# Exploring a minibinder for 7,8-dihydro-8-oxoguanine-triphosphatase

The target is 7,8-dihydro-8-oxoguanine-triphosphatase from the Bacteroidota/Chlorobiota group.

Target sequence: MAKKERSIRFGVYAVLKYKDKYILIQKGKGPFKGRWDLPGGKIDFGETPLQTLKREVLEETGLKLATYKLLSVEAYTFDGKNEEYHHVGVMYEAEAKGIKGLKREPDGNDSYGAEVFTKKEMRKLKLTPLAKKSFERNLSWQKQKKYTDWNRTSRLRSV

Starting binder: GKLNEEDRKEFEEIVKMHEKLADDLTKAMENNDKESLEQIMEQLEEALGKLANFGRKSPPDPSDVIALLELFVAAANLIQDFLD

Computed backbone of the complex, before any changes:
């Protein structure tokens, strides 16, 4: 039968806030269907990460960004029935300009829609692996230590 | 699955971009040179885009790509904190 596909997925995602609340999308398909995820997606050919971020956030949530900055790289592996992949996300921290126009309804594709959560409500959600790792790193539970001696790692070479 | 010669050269060019940016960042930090830091930040965004687009080719072992992405983002974080 068909060989199990192996792939690497590179995407750009937002820890997206409006004031003290978080904007998440609900997965409509795939192994994490029904779980809450960060807005974002795969980089299209020729896009910068920031262009991808703005496009995907607008597409999935209807919202425009007021501020944004690079936050982290998060990754996980998935070994499923029909596919195996390494999912890598370039994460931004971002603030929405407003909440008016939020797309709360299914888009007929990969999303059941976006919603707004307080921090307390978000902690109770079933999150995708990428969202879970991002919030564990970026909320005060597991703050990532600042990289202060990065020069030692600049000698990384390709094999 | 295996990286061909063209892909290896592309990855090596991105590694060299990081090496140059790391040197430039060290100098700009030592000199408290905010203008240079802003220019380096723009170059990091470009390099990050190249690396992410390289990763779309699904290299057989993504560990080097992930490590290099982490280095680019760490440099960006340092600049962003310095400029705040």
């Amino acid at each position: 039968m068909a060989k199990k596909e192996r792939s690497i997925r590179f995407g750009v995602y937002a820890v997206l806030k409006y004031k003290d609340k978080y904007i998440l999308i609900q997965k409509g398909k795939g192994p994490f269907k029904g779980r809450w995820d960060l807005p974002g997606g795969k980089i299209d050919f020729g896009e910068t990460p920031l262009q991808t971020l703005k496009r995907e956030v607008l597409e999935e949530t209807g919202l425009k960004l007021a501020t944004y900055k690079l936050l982290s790289v998060e990754a996980y592996t998935f070994d499923g029935k029909n596919e195996e992949y390494h999912h890598v996300g370039v994460m931004y921290e971002a603030e929405a300009k407003g909440i008016k126009g939020l797309k709360r309804e299914p888009d007929g594709n990969d999303s059941y829609g976006a919603e707004v959560f307080t921090k307390k409500e978000m902690r109770k959600l079933k999150l995708t692996p990428l969202a879970k790792k991002s919030f564990e790193r970026n909320l005060s539970w597991q703050k990532q230590k600042k990289y202060t001696d990065w020069n030692r790692t600049s000698r990384l070479r390709s094999v | 699955g295996k990286l061909n010669e063209e892909d290896r050269k592309e990855f090596e060019e991105i590694v060299k971009m990081h090496e140059k940016l790391a040197d430039d960042l060290t100098k700009a930090m030592e000199n408290n040179d905010k203008e240079s830091l802003e220019q380096i930040m723009e170059q990091l965004e470009e390099a990050l885009g190249k690396l992410a687009n390289f990763g779309r080719k699904s290299p057989p072992d993504p560990s080097d790509v992930i490590a290099l992405l982490e280095l680019f983002v760490a440099a960006a974080n340092l600049i962003q904190d310095f400029l705040d």

All structures here are computed, and the effects on binding are estimates drawn from them that no experiment has checked.

## Leu25Pro and Met41Phe

What do a proline in the binder's first helix and an aromatic ring in its second do? The modelled interaction gets weaker than in the parent, the best design so far. Position 25 loses the target's Trp150, and proline may also strain the helix. Phe41 lies against target Leu70 more fully than methionine did, but the binder shifts and its Leu48 and Ala76 leave that residue.

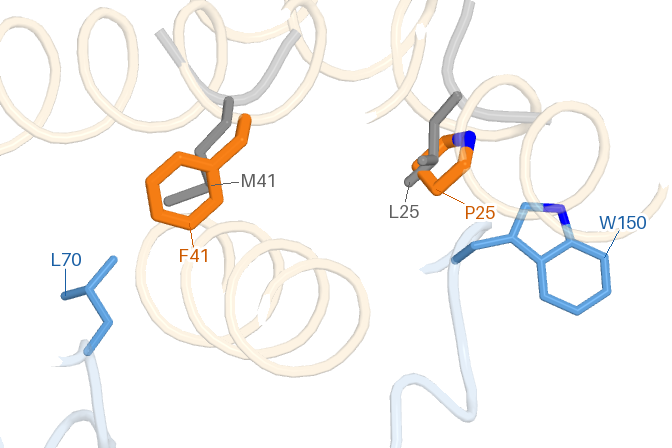
Met41Phe and Leu25Pro with target Leu70 and Trp150, showing old side chains in gray, new ones in orange and target residues in blue. These views use one predicted model apiece and draw its polar contacts as dashes; the text follows the consensus of the predictions, so the two can differ.

## Glu19Lys and Ala52Gly

How does the binder take a charge reversal in helix 1 and one methyl fewer in helix 2? The pair is predicted to impair binding severely, and the model cannot place the binder reliably. Glu19 had no lasting target contact and Ala52 only grazed target Phe10 and Ile43, so the contacts explain little.

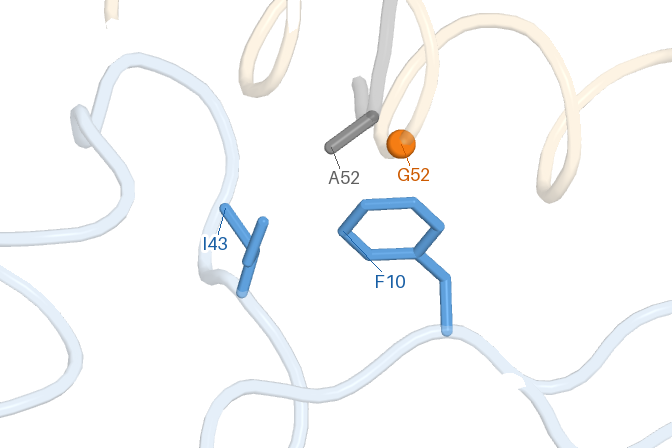
Ala52Gly beside target Phe10 and Ile43.

## Gly49Trp and Gln80Glu

What if helix 2 gains a bulky ring and helix 3 a negative charge? Predicted binding diminishes sharply, with no dependable pose. Gly49 brushed target Pro49, where tryptophan may not fit. Gln80 rested on target Lys69 and Leu70 and hydrogen-bonded to the Leu70 backbone; glutamate lacks its donor group. Either replacement could be responsible.

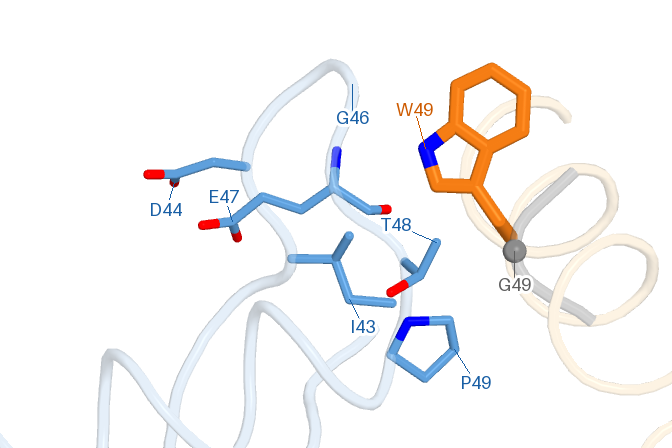
Gly49Trp near target Ile43, Glu47, Thr48 and Pro49.

## Ile66Glu and Asn77Gln

What follows when helix 3 receives an acid and a longer amide? The modelled interaction gets much weaker. Gln77 keeps asparagine's hydrogen bond to the backbone of target Leu71. Glu66 hydrogen-bonds to target His86 but gives up isoleucine's packing against His86 and Val88, so a charge on this largely nonpolar patch is the likelier cost.

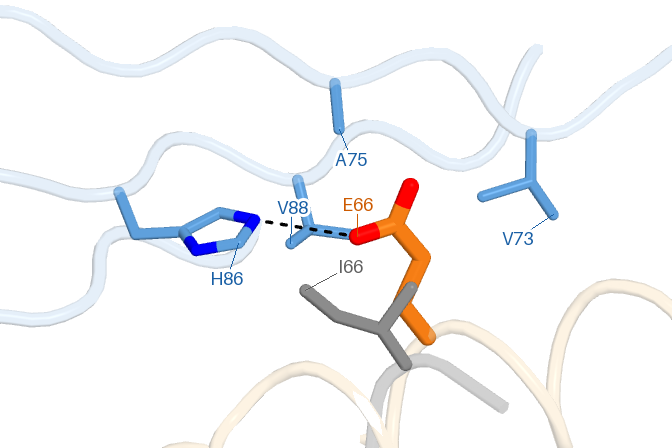
Ile66Glu among target Val73, Ala75, His86 and Val88.

## Leu69Ala and Asn77Arg

How does helix 3 fare with one side chain trimmed and another made long and positive? This design is predicted to improve binding and becomes the parent. Ala69 still meets target Phe10 and Val73. Arg77 retains the backbone hydrogen bond to target Leu71 and also lays its long chain against that residue.

The binder shifts, bringing its Leu51 onto target Phe10 and its Glu45 against Pro49 and Leu50. Alanine may allow a closer seat while arginine adds contact, but their contributions cannot be separated.

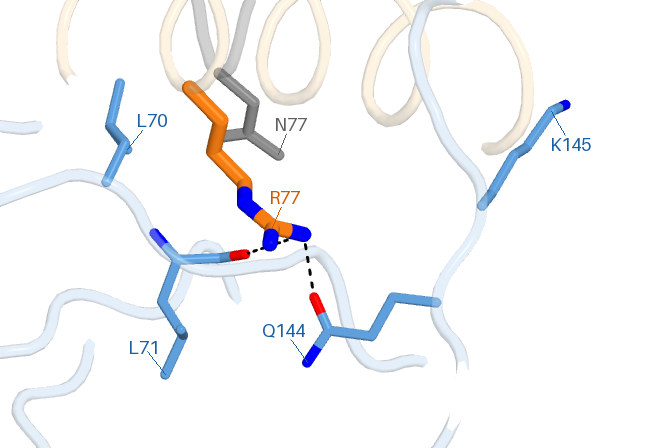
Asn77Arg with target Leu70, Leu71, Gln144 and Lys145.

## Ala76Met and Gln80Thr

What comes of lengthening one side chain and shortening another on neighbouring turns of helix 3? The result is a large predicted loss of binding. Met76 touches target Leu70 as alanine did, but Thr80 loses glutamine's contact with Lys69 and Leu70, including the backbone hydrogen bond. Threonine is probably too short to reach.

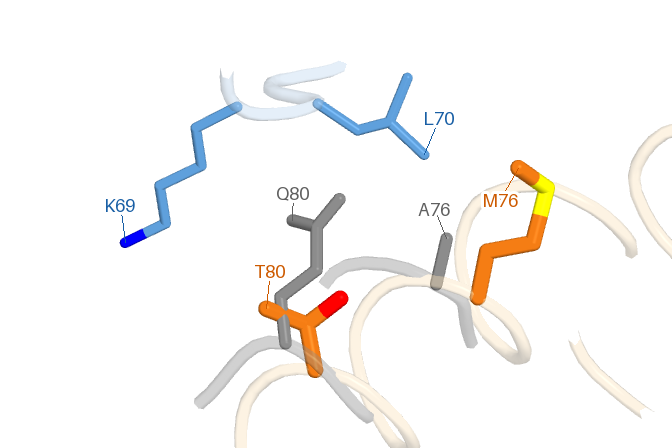
Gln80Thr and Ala76Met beside target Lys69 and Leu70.

## Ala52Gly and Ala74Gly

What happens when helices 2 and 3 each lose a methyl group? Predicted binding is essentially unchanged, and the parent stays. Position 52 lets go of target Ile43 and only skims Phe10, while position 74 loosens from Tyr147. New contacts, such as binder Val15 with target Leu156, may compensate. Gly52 is tolerated here, casting suspicion on Glu19Lys earlier, although that design had a different parent.

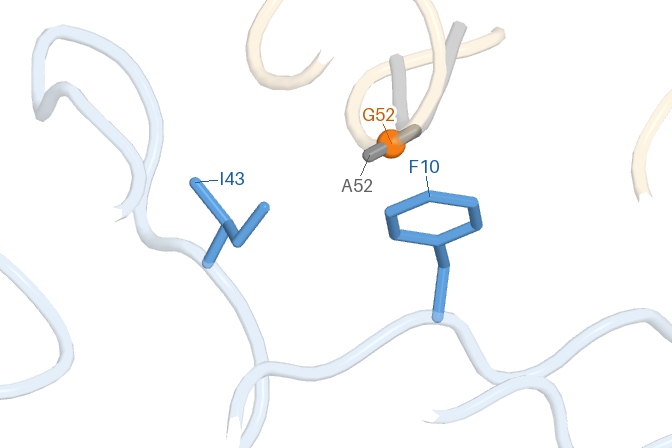
Ala52Gly with target Phe10 and Ile43.

## Leu25Ser and Asn53Val

What about a small polar residue in helix 1 and a branched nonpolar one in helix 2? The modelled interaction holds about steady, so neither is carried forward. Position 25 loses target Tyr147 and Trp150, and position 53 loses Phe45, suggesting that these contacts are dispensable. The earlier setback with Leu25Pro may therefore reflect proline itself or the accompanying Met41Phe.

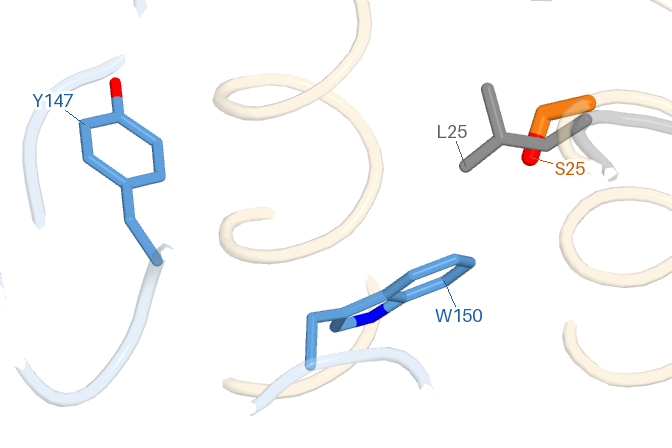
Leu25Ser beside target Tyr147 and Trp150.

## Arg56Ala and Ala69Val

Where does shrinking an arginine in helix 2 and enlarging an alanine in helix 3 lead? It is predicted to diminish binding greatly. Ala56 merely grazes target Ile8, losing arginine's hydrogen bond to the Ile43 backbone and its contact with Phe45. Removing a positive charge near target Lys42 apparently does not make up for the changes. Val69 still meets target Phe10 and Val73, but the binder shifts.

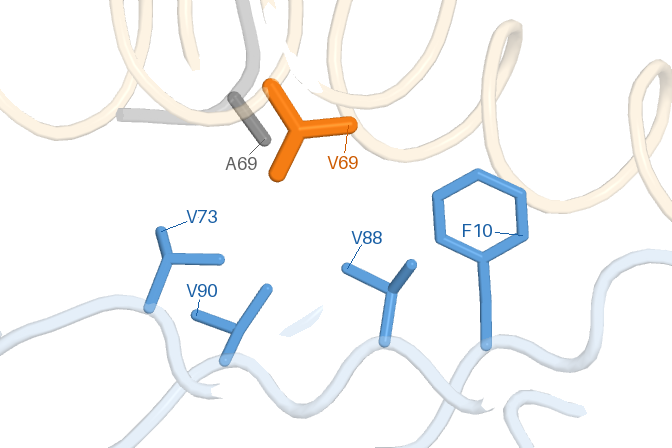
Ala69Val among target Phe10, Val73, Val88 and Val90.

## Glu46Asn and Arg77Glu

How does removing an acid from helix 2 and adding one to helix 3 play out? The modelled interaction weakens substantially. Position 46 loses only a faint touch on target Thr48. Glu77 scarcely reaches target Leu71 and cannot donate the hydrogen bond that arginine made to its backbone, so it is the more plausible cause.

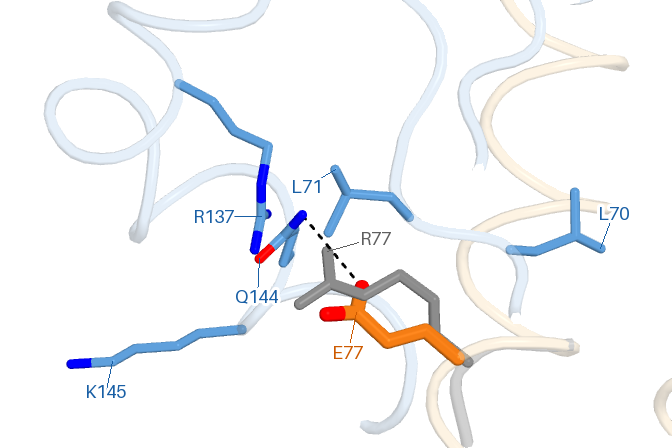
Arg77Glu with target Leu70, Leu71, Arg137, Gln144 and Lys145.

## Ala69Val and Asp84Glu

What is the effect of valine in helix 3 together with a longer acid at the binder's tail? These replacements are predicted to impair binding heavily. Glu84 keeps the salt bridge to target Lys69. Val69 retains target Phe10 and Val73, but binder Leu51 comes off Phe10. Valine's branched side chain may hold the helices away from this surface, though its effect is not isolated.

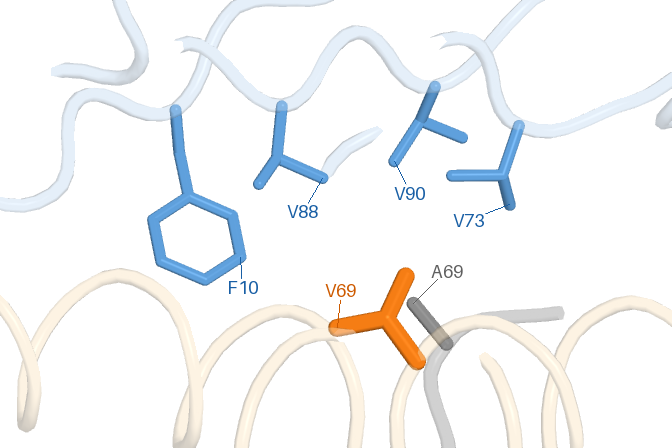
Ala69Val facing target Phe10, Val73, Val88 and Val90.

## Ile66Phe and Leu78Phe

How do two phenylalanines in helix 3 compare with the aliphatic residues they replace? The modelled interaction gets far weaker. Phe66 keeps target Ala75 and Val88 and adds Val73 and Glu74, while Phe78 loses leucine's contact with Trp150. The rigid rings may fit poorly, and touching more residues need not mean fitting better.

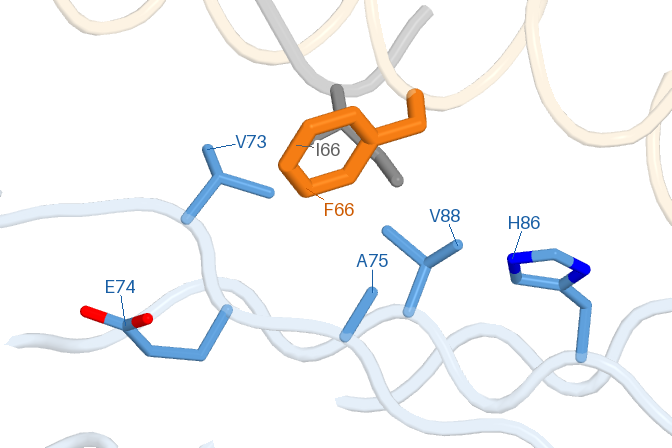
Ile66Phe among target Val73, Glu74, Ala75, His86 and Val88.

## Ala69Leu and Arg77Ser

What if leucine returns to position 69 while position 77 becomes small and polar? Binding is predicted to diminish markedly. Leu69 meets target Phe10 and Val73, but binder Leu51 again leaves Phe10. Ser77 trades both interactions with target Leu71 for a hydrogen bond to the Leu70 backbone and contact with Lys143. Both features of the earlier gain are removed, so their shares remain unknown.

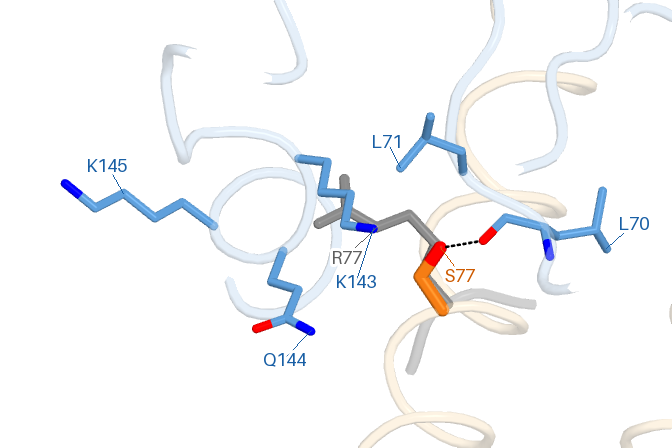
Arg77Ser with target Leu70, Leu71, Lys143, Gln144 and Lys145.

## Gly49Leu and Glu70Thr

How does the binder respond to added bulk in helix 2 and one acid fewer in helix 3? The modelled interaction gets considerably weaker. Leu49 presses against target Glu47, which glycine only brushed, putting a nonpolar group beside a charge. Thr70 loses the salt bridge to target Lys145 and most of the contact with Val73. Both could contribute.

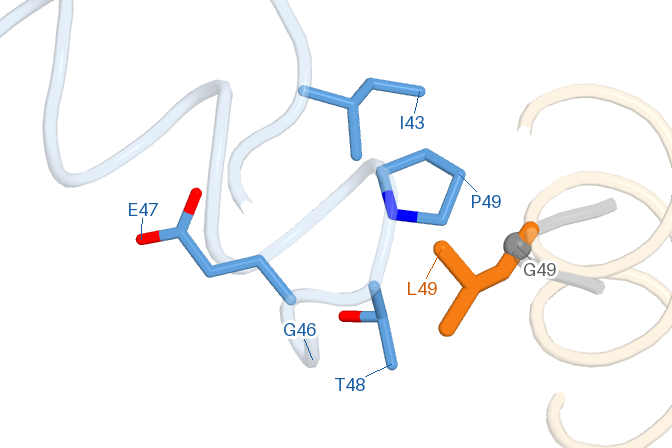
Gly49Leu near target Ile43, Glu47, Thr48 and Pro49.

## Pro62Asp and Ala69Lys

What do two new, opposite charges in helix 3 bring? They are predicted to impair binding drastically, leaving the binder's placement uncertain. Pro62 sat against target Ile8 and His86, and Ala69 against Phe10 and Val73. Burying charges on this mostly hydrophobic surface would probably cost more in lost hydration than it returns.

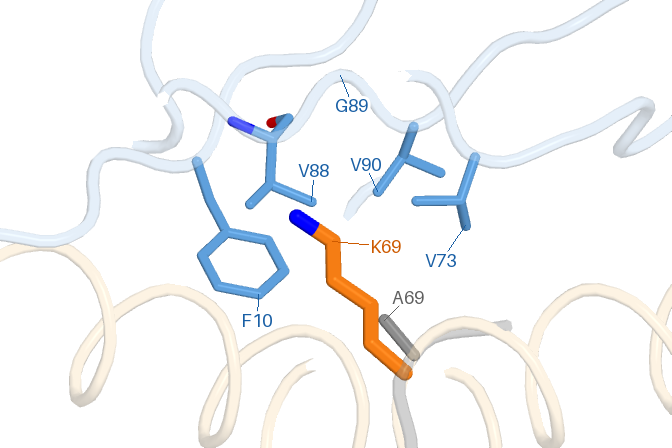
Ala69Lys, laid onto the parent's pose, with target Phe10, Val73, Val88 and Val90.

## Ala69Val and Gln80Leu

And if valine at position 69 is paired with a leucine late in helix 3? Predicted binding falls steeply, and no trustworthy arrangement emerges. Leucine's side chain cannot make glutamine's hydrogen bond to the backbone of target Leu70, and valine may crowd Phe10 and Val73. Both positions have now featured in several setbacks, always with a second replacement.

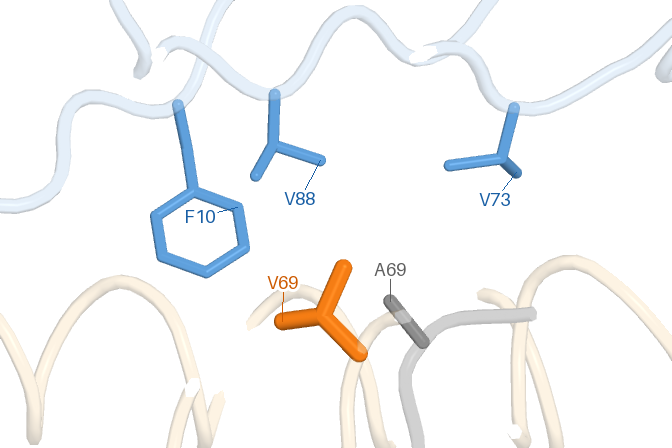
Ala69Val beside target Phe10, Val73 and Val88.

## Leu51Asn and Leu68Val

What happens when a leucine in helix 2 turns polar and one in helix 3 gets shorter? The modelled interaction gets much weaker, with the binder's position unresolved. Leu51 covered target Phe10, a poor partner for asparagine's amide. Leu68 had no persistent target contact, although valine could disturb the binder's own helix.

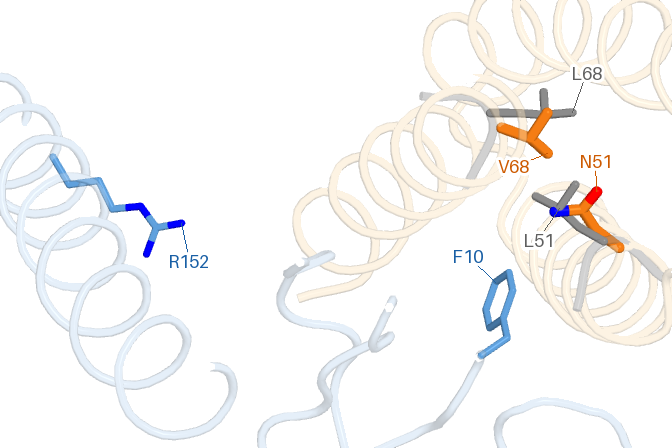
Leu51Asn and Leu68Val with target Phe10 and Arg152.

## Met41Leu and Gly55Ala

How does helix 2 fare with a nonpolar swap and one added methyl group? This pair is predicted to boost binding, and both replacements are kept. Leu41 gives up methionine's faint touch on target Leu70. Gly55 only grazed target Ile8, whereas Ala55 nestles against both Ile8 and Phe10, plausibly filling a gap and steadying the helix, though it is not tested alone.

Binder Leu48 also regains target Leu70. Binder Glu45 leaves target Pro49 and Leu50, as it does in many weaker designs, so those contacts are a poor guide to outcome.

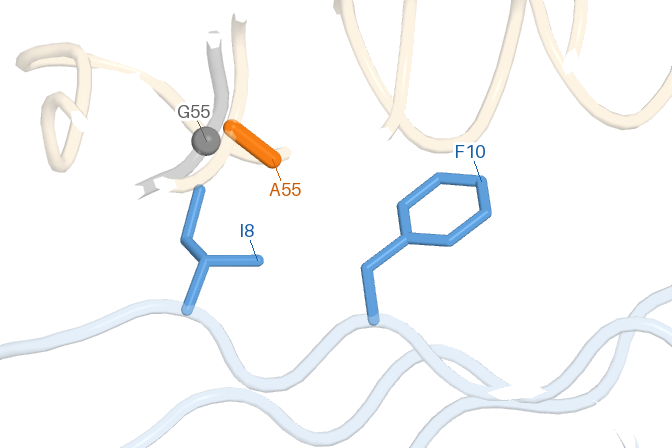
Gly55Ala with target Ile8 and Phe10.

## What this target wants from a binder

The best design carries Met41Leu, Gly55Ala, Leu69Ala and Asn77Arg. It is predicted to bind far better than the starting binder, with a confidently modelled interface.

Final binder: GKLNEEDRKEFEEIVKMHEKLADDLTKAMENNDKESLEQILEQLEEALGKLANFARKSPPDPSDVIALAELFVAAARLIQDFLD

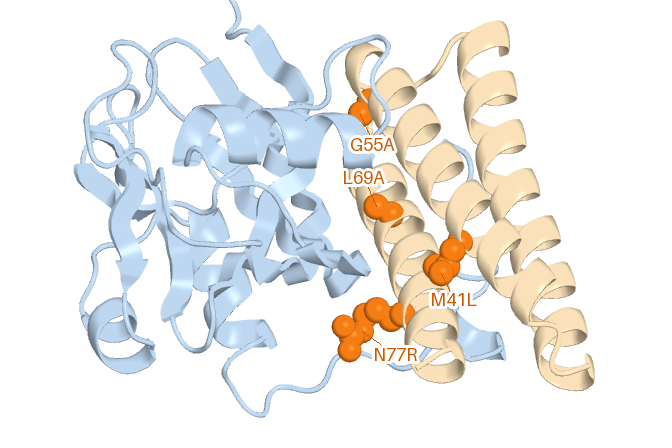
The final complex, with the target in pale blue, the binder in pale orange and side chains that differ from the start as orange spheres.

The predictions favor close nonpolar cover for the target's Ile8, Phe10, Val73 and Val88. The binder supplies it with alanine at 55 and 69 and with Leu51, Pro59, Pro62, Val65 and Ile66. Its Leu48, Val73 and Ala76 cover target Leu70.

Around this core, the models favor long hydrogen-bond donors that reach the target backbone: Arg56 to Ile43, Arg77 to Leu71 and Gln80 to Leu70. Binder Glu45 hydrogen-bonds to target Tyr92, and Asp84 pairs with target Lys69. The contacts of binder Leu25 and Asn53 appear less important.

The predictions argue against charges at binder positions 62, 66 and 69, anything larger than alanine at 69, bulk at 49, aromatic rings at 66 and 78, and a polar residue at 51. They also disfavor losing the donors at 56, 77 and 80 or the acid at 70. Because every design changes two residues, these preferences are inferences from pairs.